# Nanobody design against a NifU C-terminal domain protein

The target is the NIF system FeS cluster assembly NifU C-terminal domain-containing protein.

Target sequence: MNKDLLKKKVESALEEIRPFLLSDGGDISLLSINDNIVKVQLMGNCVSCTVNQMTLKNGVEMTIKNHAPQIKEVISVE

Starting nanobody, numbered sequentially along the chain: QVQLVESGGGLVQAGGSLRLSCAASGRGFSDYAMGWFRQAPGKERDIVAAINPNGARTYYADSVKGRFTISRDNAKNTVYLQMNSLKPEDTAVYYCNAPRLDEERPEFITSWGQGTQVTVSS

A model of the two together, with the target as the first chain:
């Protein structure tokens, strides 16, 4: 598996949902990908929270897995 | 569910300008944050710009900052991308999209249209 290709797929997943994060005043960054485990950091304040943080984390994880099916788990560091 | 149709693409010389439109049909357009994305052959689809529901907050990819402007007209259910100072690397199919997530579905809802082709010749 090419690590550069996997990173690009994960980054594309994060970009796909970035418009939604902007409406809540948030952002997300990719911290690492190791052993098919993705670590991300959710940043910013929720100005008008349309969903809770668990629902958001699950939605981010599903989006990443749709783009890169080999990913086992997504961990949010905050 | 919102249906989105992109238009306004074409062939343009480097340094030129184009204005893309994303027409929405369906209900709730003013509730959606909207994004413009692009995909060149053999590449992933990348975000270009985004705008929040009332238009007060915007995002631009570094590669287009200062050259592209996103805007919206909620009365016309339309989002625009004004592209100035176009470069050959801007050549791509451009898509608009409105990702949504609610408490009942922990999966982002997105649908991609056919897009509109932008070709910038040198």
């Amino acid at each position: 598996m090419n690590k550069d290709l996997l990173k690009k797929k994960v980054e594309s997943a994060l970009e796909e949902i970035r418009p939604f994060l902007l409406s809540d005043g948030g952002d997300i960054s990719l911290l690492s990908i190791n052993d098919n485990i993705v670590k991300v950091q959710l940043m910013g304040n929720c100005v008008s929270c349309t969903v809770n943080q668990m629902t958001l984390k699950n939605g981010v994880e599903m989006t990443i897995k749709n783009h890169a099916p080999q990913i086992k788990e997504v961990i949010s560091v905050e | 569910q919102v249906q989105l149709v992109e238009s306004g693409g074409g062939l343009v010389q480097a340094g030129g300008s184009l204005r893309l439109s994303c027409a929405a049909s369906g209900r709730g357009f003013s509730d959606y944050a909207m994004g413009w994305f692009r995909q060149a052959p053999g590449k992933e689809r990348d975000i270009v710009a985004a705008i929040n529901p009332n238009g007060a907050r915007t995002y631009y990819a570094d590669s287009v900052k200062g050259r592209f402007t996103i805007s919206r007209d909620n009365a016309k259910n339309t989002v625009y991308l004004q592209m100035n100072s176009l470069k050959p690397e801007d050549t791509a199919v451009y898509y608009c999209n409105a990702p949504r997530l609610d408490e009942e579905r922990p999966e982002f809802i997105t649908s991609w249209g056919q897009g509109t082709q932008v070709t910038v010749s040198s």

All complex structures here are predictions, and every effect on binding is read from their computed interface scores, with nothing measured.

## CDR3 against the target's helices

Trial 1 makes T110A in CDR3 of the starting design, the initial baseline. The threonine rests against target E16 and hydrogen-bonds to it. The mutation is predicted to be harmful, and the variant cannot be placed reliably on the target. Alanine has no hydroxyl to offer the glutamate, which suggests that this polar contact helps anchor the loop.

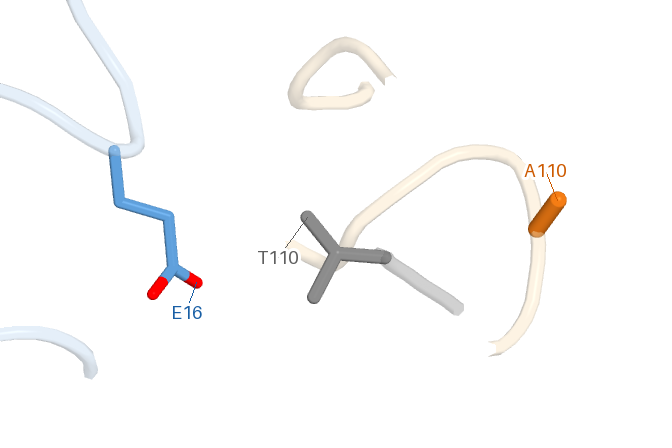
T110A beside target E16, overlaid on the baseline pose, with the old side chain gray, the new one orange and target residues blue. Dashes in these pictures mark polar contacts in a single prediction; the description keeps to bonds found in a majority of the models.

Trial 2 combines G35R/F108P. G35 in CDR1 only grazes target P19, while F108 in CDR3 lies against target I17, F20, L56, G59 and V60. Predicted affinity falls steeply, and no dependable binding mode emerges. Proline probably cannot cover this hydrophobic patch as the aromatic ring does, although an arginine crowded into position 35 could also be responsible.

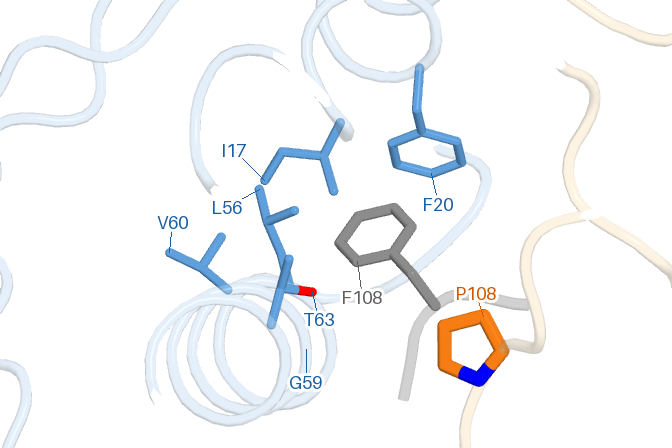
F108P overlaid on the baseline pose, with target I17, F20, L56, G59, V60 and T63.

In trial 3, L101P/P106Y changes CDR3 in two places. L101 contacts target F20, V51, T55 and L56, and P106 sits against target N58. The variant underperforms badly in silico, with an uncertain placement. Moving a proline from one part of the loop to another may reshape its backbone, and the leucine's nonpolar surface is lost as well.

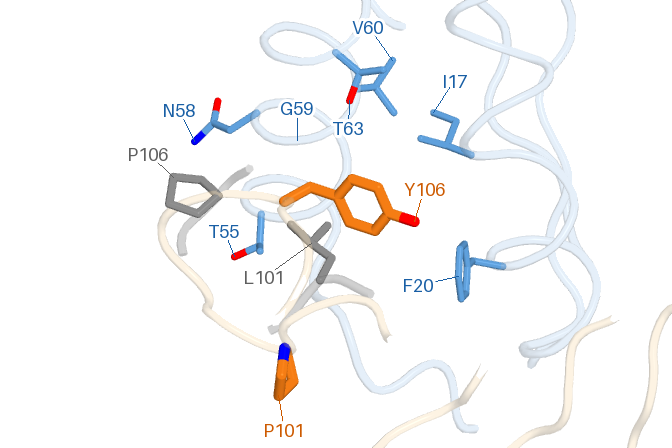
L101P/P106Y with target I17, F20, T55, N58, G59, V60 and T63.

Trial 4, L101S/F108I, replaces the leucine and phenylalanine together. Both original side chains touch target F20 and L56. The modelled interface deteriorates severely, leaving no trustworthy pose. Serine is small and polar, and isoleucine lacks the reach of a phenyl ring, so the shared patch is probably left underfilled. The cost of each mutation alone is unknown.

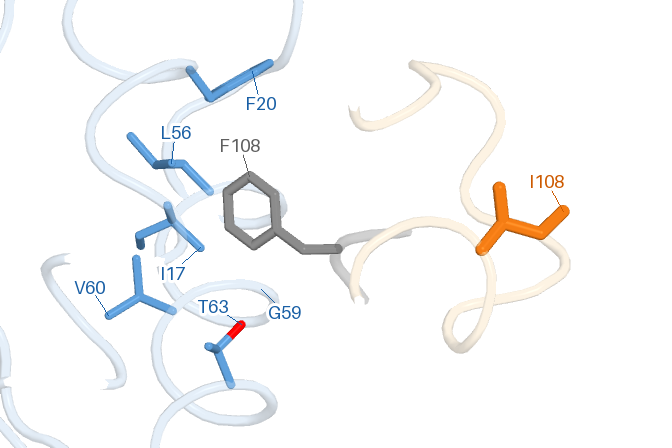
F108I overlaid on the baseline pose, with target I17, F20, L56, G59, V60 and T63.

## Charged residues of CDR2 and CDR3

Trial 5 introduces R57I/R100M. R57 in CDR2 brushes target L22 and G25, and R100 in CDR3 brushes target F20. The pair is far inferior by the score, and the complex is no longer predicted with confidence. Such light contacts do not explain the loss. The arginines may support the loops' shapes or complement acidic residues on the target.

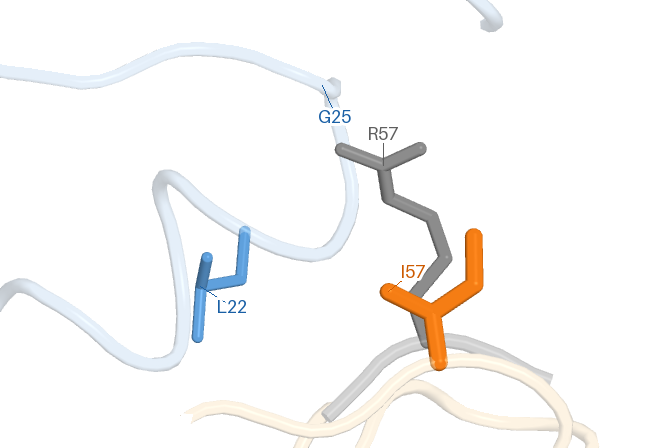
R57I overlaid on the baseline pose, near target L22 and G25.

Trial 6 replaces two CDR3 glutamates with E103P/E107F. E103 lies against target V51 and T55, and E107 against target M62. Predicted affinity drops sharply, and the nanobody finds no well-defined position. Although the neighboring target residues are largely nonpolar, the glutamates may keep their charged tips in solvent, and proline could also distort the loop.

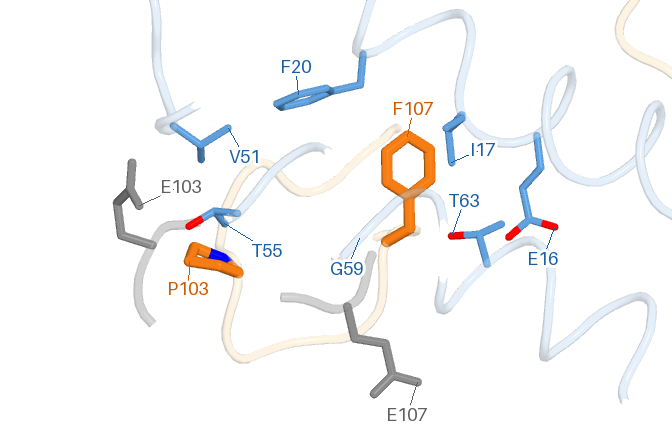
E103P/E107F overlaid on the baseline pose, with target E16, I17, F20, V51, T55, G59 and T63.

Trial 7 tests D102K/E103F in the same stretch. D102 has only a marginal contact with target T55, next to where E103 meets target V51 and T55. This combination is predicted to be very harmful, and its docking is unresolved. One acidic residue becomes basic and the other becomes bulky, so altered charge and poor fit are both plausible causes.

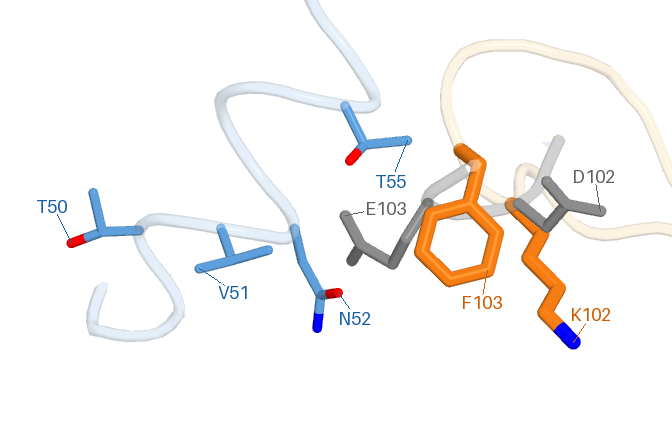
D102K/E103F with target T50, V51, N52 and T55.

## Around target E16, P19 and L22

Trial 8 makes I109V/T110S near the end of CDR3. I109 has no persistent contact with the target, and T110 both touches and hydrogen-bonds to target E16. The variant outperforms the baseline in silico and takes its place. S110 keeps the hydrogen bond without the close packing, V109 makes no lasting contact either, and binder E103 lets go of target V51. The contacts do not account for the gain. Smaller side chains may let the loop settle more easily, but neither mutation can be credited separately.

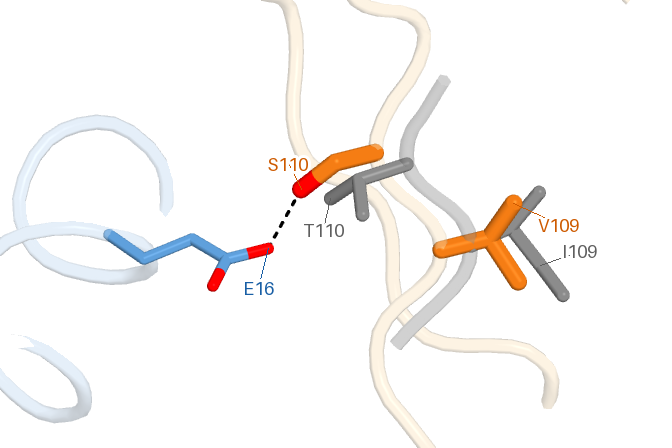
I109V/T110S with target E16.

Trial 9 applies S110F to the new baseline, whose serine hydrogen-bonds to target E16. Predicted affinity falls a long way, and the pose becomes unreliable. Like alanine, phenylalanine cannot donate a side-chain hydrogen bond. It also brings a large nonpolar ring up to a carboxylate, which may explain the size of the loss.

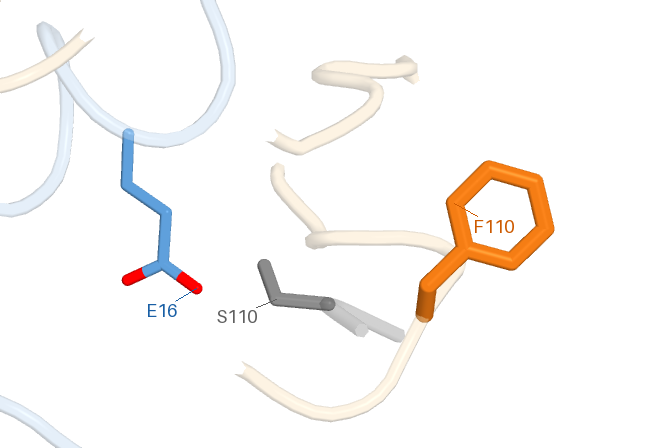
S110F overlaid on the baseline pose, beside target E16.

Trial 10 pairs Y59Q/P99Y. In the current baseline, Y59 in CDR2 leans on target R18, and P99 in CDR3 contacts target I17 and P19. The modelled interface deteriorates greatly, with no convincing arrangement of the two chains. Tyrosine may be too large for the space at position 99, while glutamine gives up the flat aromatic surface at 59.

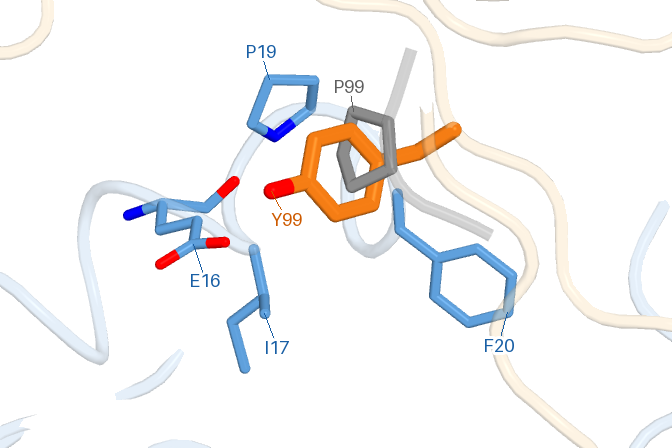
P99Y overlaid on the baseline pose, with target E16, I17, P19 and F20.

In trial 11 the mutations are I51E/S110R. I51 in CDR2 scarcely reaches target L22, and S110 supplies the hydrogen bond to target E16. The result is far inferior by the score and cannot be docked with any certainty. Arginine could in principle pair with the glutamate, but may be too long here. Position 51 usually faces into a nanobody's own fold, so a charge there could be disruptive by itself.

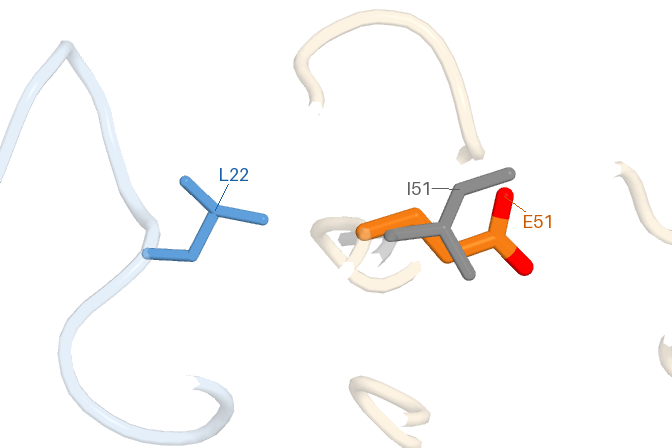
I51E overlaid on the baseline pose, near target L22.

Trial 12 tries A33I/R100F. A33 in CDR1 sits against target P19, and R100 makes glancing contact with target F20. The variant underperforms by a wide margin in silico, and its binding mode is unclear. Isoleucine may crowd the target's proline. This is also the second heavy loss involving R100, though that position has not been changed alone.

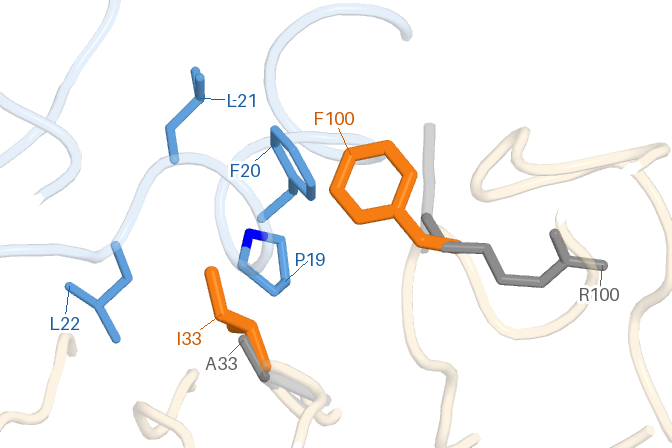
A33I/R100F overlaid on the baseline pose, with target P19, F20, L21 and L22.

Trial 13 places two arginines in CDR2 through A50R/Y59R. A50 touches target P19, and Y59 touches target R18. The change is predicted to be strongly harmful, and no credible complex results. A long side chain at 50 probably has little room against the proline, and the added positive charges may repel target R18.

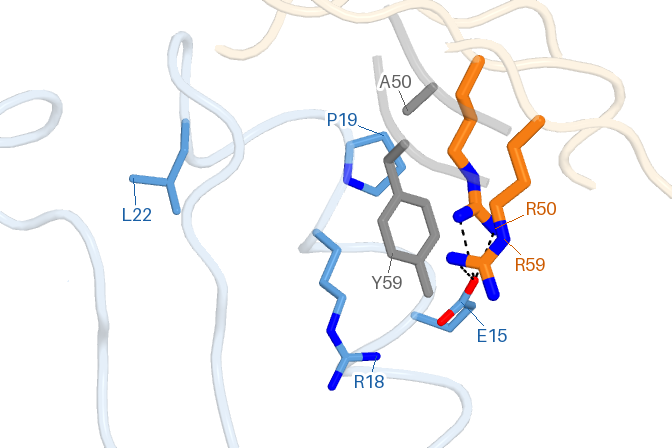
A50R/Y59R with target E15, R18, P19 and L22.

## CDR3 beside target N58 and M62

Trial 14 is the single mutation P106G in CDR3, where the proline now lies against target T55 and N58. Predicted affinity rises, and the variant becomes the baseline. The backbone of G106 hydrogen-bonds to target N58 and also to the backbone of target G59. Glycine has the amide hydrogen that proline lacks and no side chain in the way, which probably lets the loop approach the helix closely enough for these bonds.

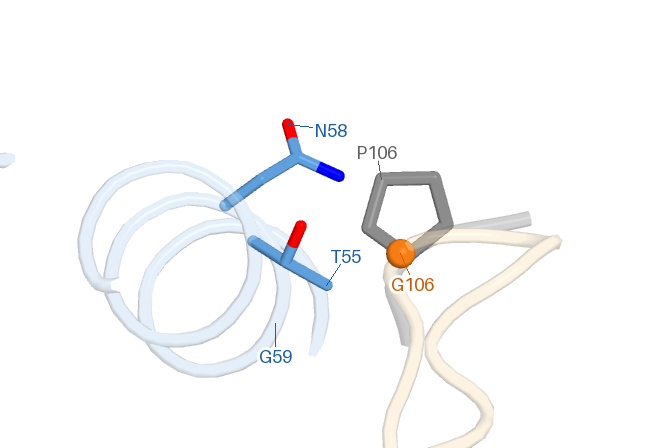
P106G with target T55, N58 and G59.

Trial 15 changes the adjacent residue with E107Y. The glutamate rests on target M62. The modelled interface deteriorates, so the baseline stays. Tyrosine still lies against M62, and the contacts offer no clear reason for the decline. Together with the earlier variant containing E107F, this suggests that an aromatic ring here does not make up for losing the glutamate.

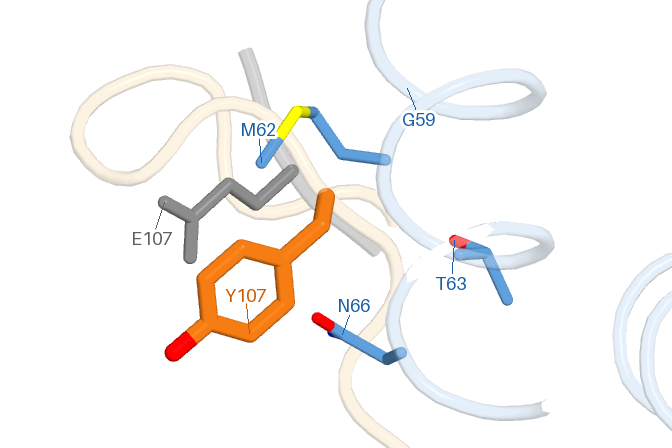
E107Y with target G59, M62, T63 and N66.

## The helical stretch from target E16 to D24

Trial 16 combines G35R/N52D. G35 in CDR1 just reaches target P19, and N52 in CDR2 contacts target L22. Predicted affinity falls drastically, and the nanobody's placement is doubtful. G35R appears in both this loss and that of trial 2, consistent with limited room beside P19. However, aspartate at 52 also puts a negative charge near target D24, and either mutation could be the cause.

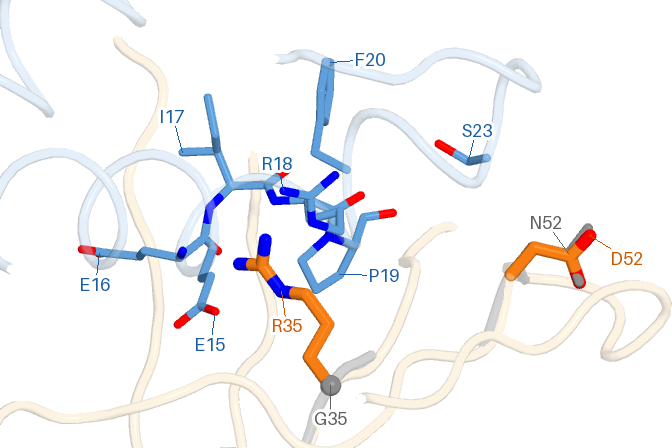
G35R/N52D overlaid on the baseline pose, with target E15, E16, I17, R18, P19, F20 and S23.

Trial 17 makes S110N, again replacing the serine that hydrogen-bonds to target E16. The mutation is predicted to be harmless but brings no clear gain, and serine is retained. Asparagine keeps the hydrogen bond and adds packing against E16, while binder P99 loses contact with target I17. Threonine, serine and asparagine all support a well-defined complex, so a compact hydrogen-bond donor seems to be what this position needs.

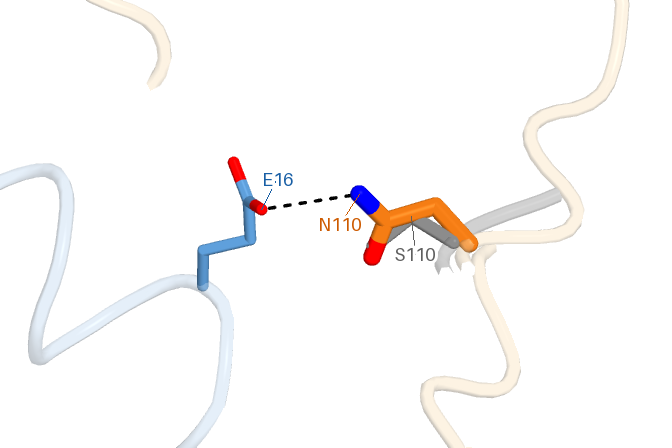
S110N with target E16.

Trial 18 makes P53S/P99I. P53 in CDR2 touches target S23, and P99 in CDR3 touches target I17 and P19. The variant is superior by the score and becomes the baseline. I99 extends across target E16, I17, P19 and F20, whereas S53 has no stable contact. Binder N52 gains contact with target S23 and a hydrogen bond to target D24, and framework I47 reaches target L22. In exchange, binder A33 leaves target P19, binder F37 leaves target E16, and binder E44 loses a salt bridge to target K9. Isoleucine may fill a space too small for tyrosine, and serine may free CDR2 to shift, but their contributions cannot be separated.

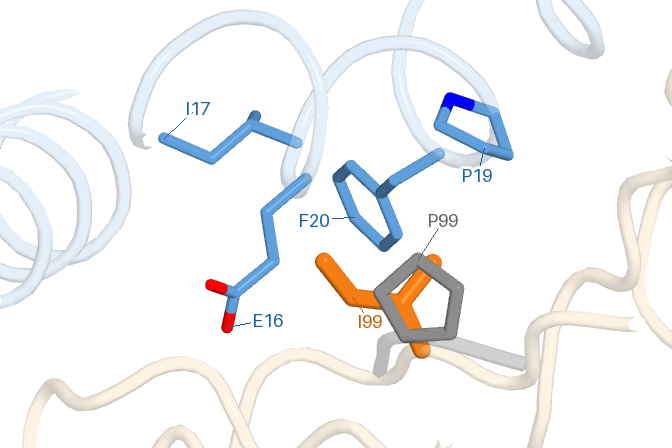
P99I with target E16, I17, P19 and F20.

## What the target wants from a binder

The best design is that of trial 18, carrying P53S/P99I/P106G/I109V/T110S. It far outperforms the starting nanobody in silico, and its interface is predicted with confidence.

Final sequence: QVQLVESGGGLVQAGGSLRLSCAASGRGFSDYAMGWFRQAPGKERDIVAAINSNGARTYYADSVKGRFTISRDNAKNTVYLQMNSLKPEDTAVYYCNAIRLDEERGEFVSSWGQGTQVTVSS

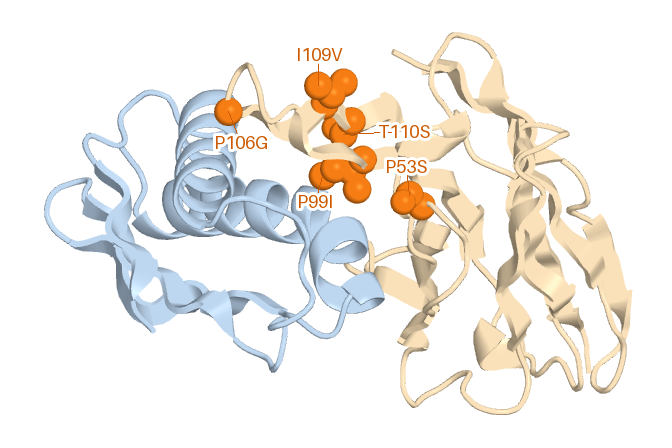
The whole final complex, with the target pale blue, the binder pale orange and side chains that differ from the start shown as orange spheres.

The predictions favor a hydrophobic center built from CDR3. Binder I99, L101 and F108 all meet target F20, and between them cover target I17, P19, V51, L56 and V60. Medium-sized aliphatic side chains at 99 and 101 and an aromatic ring at 108 suit this surface, although these positions were only changed in paired mutations. Target P19 is further enclosed by binder F37, I47 and A50, while binder I47 and Y59 cover target L22.

Around that center, the predictions favor well-placed hydrogen bonds. The clearest evidence supports a compact donor at binder position 110 for target E16, and glycine at 106 for backbone bonds to target N58 and G59. In the final model, binder N52 also hydrogen-bonds to target D24, binder R57 lies against that aspartate, and framework E44 forms a salt bridge with target K8.

The predictions argue against nonpolar side chains at binder position 110 and tyrosine at 107. Less certainly, because the mutations came in pairs, they disfavor bulky residues at 33, 35 and 50 near target P19, replacing L101 or F108, and swapping out the charged residues at 57, 100, 102 and 103, even where these make little contact with the target.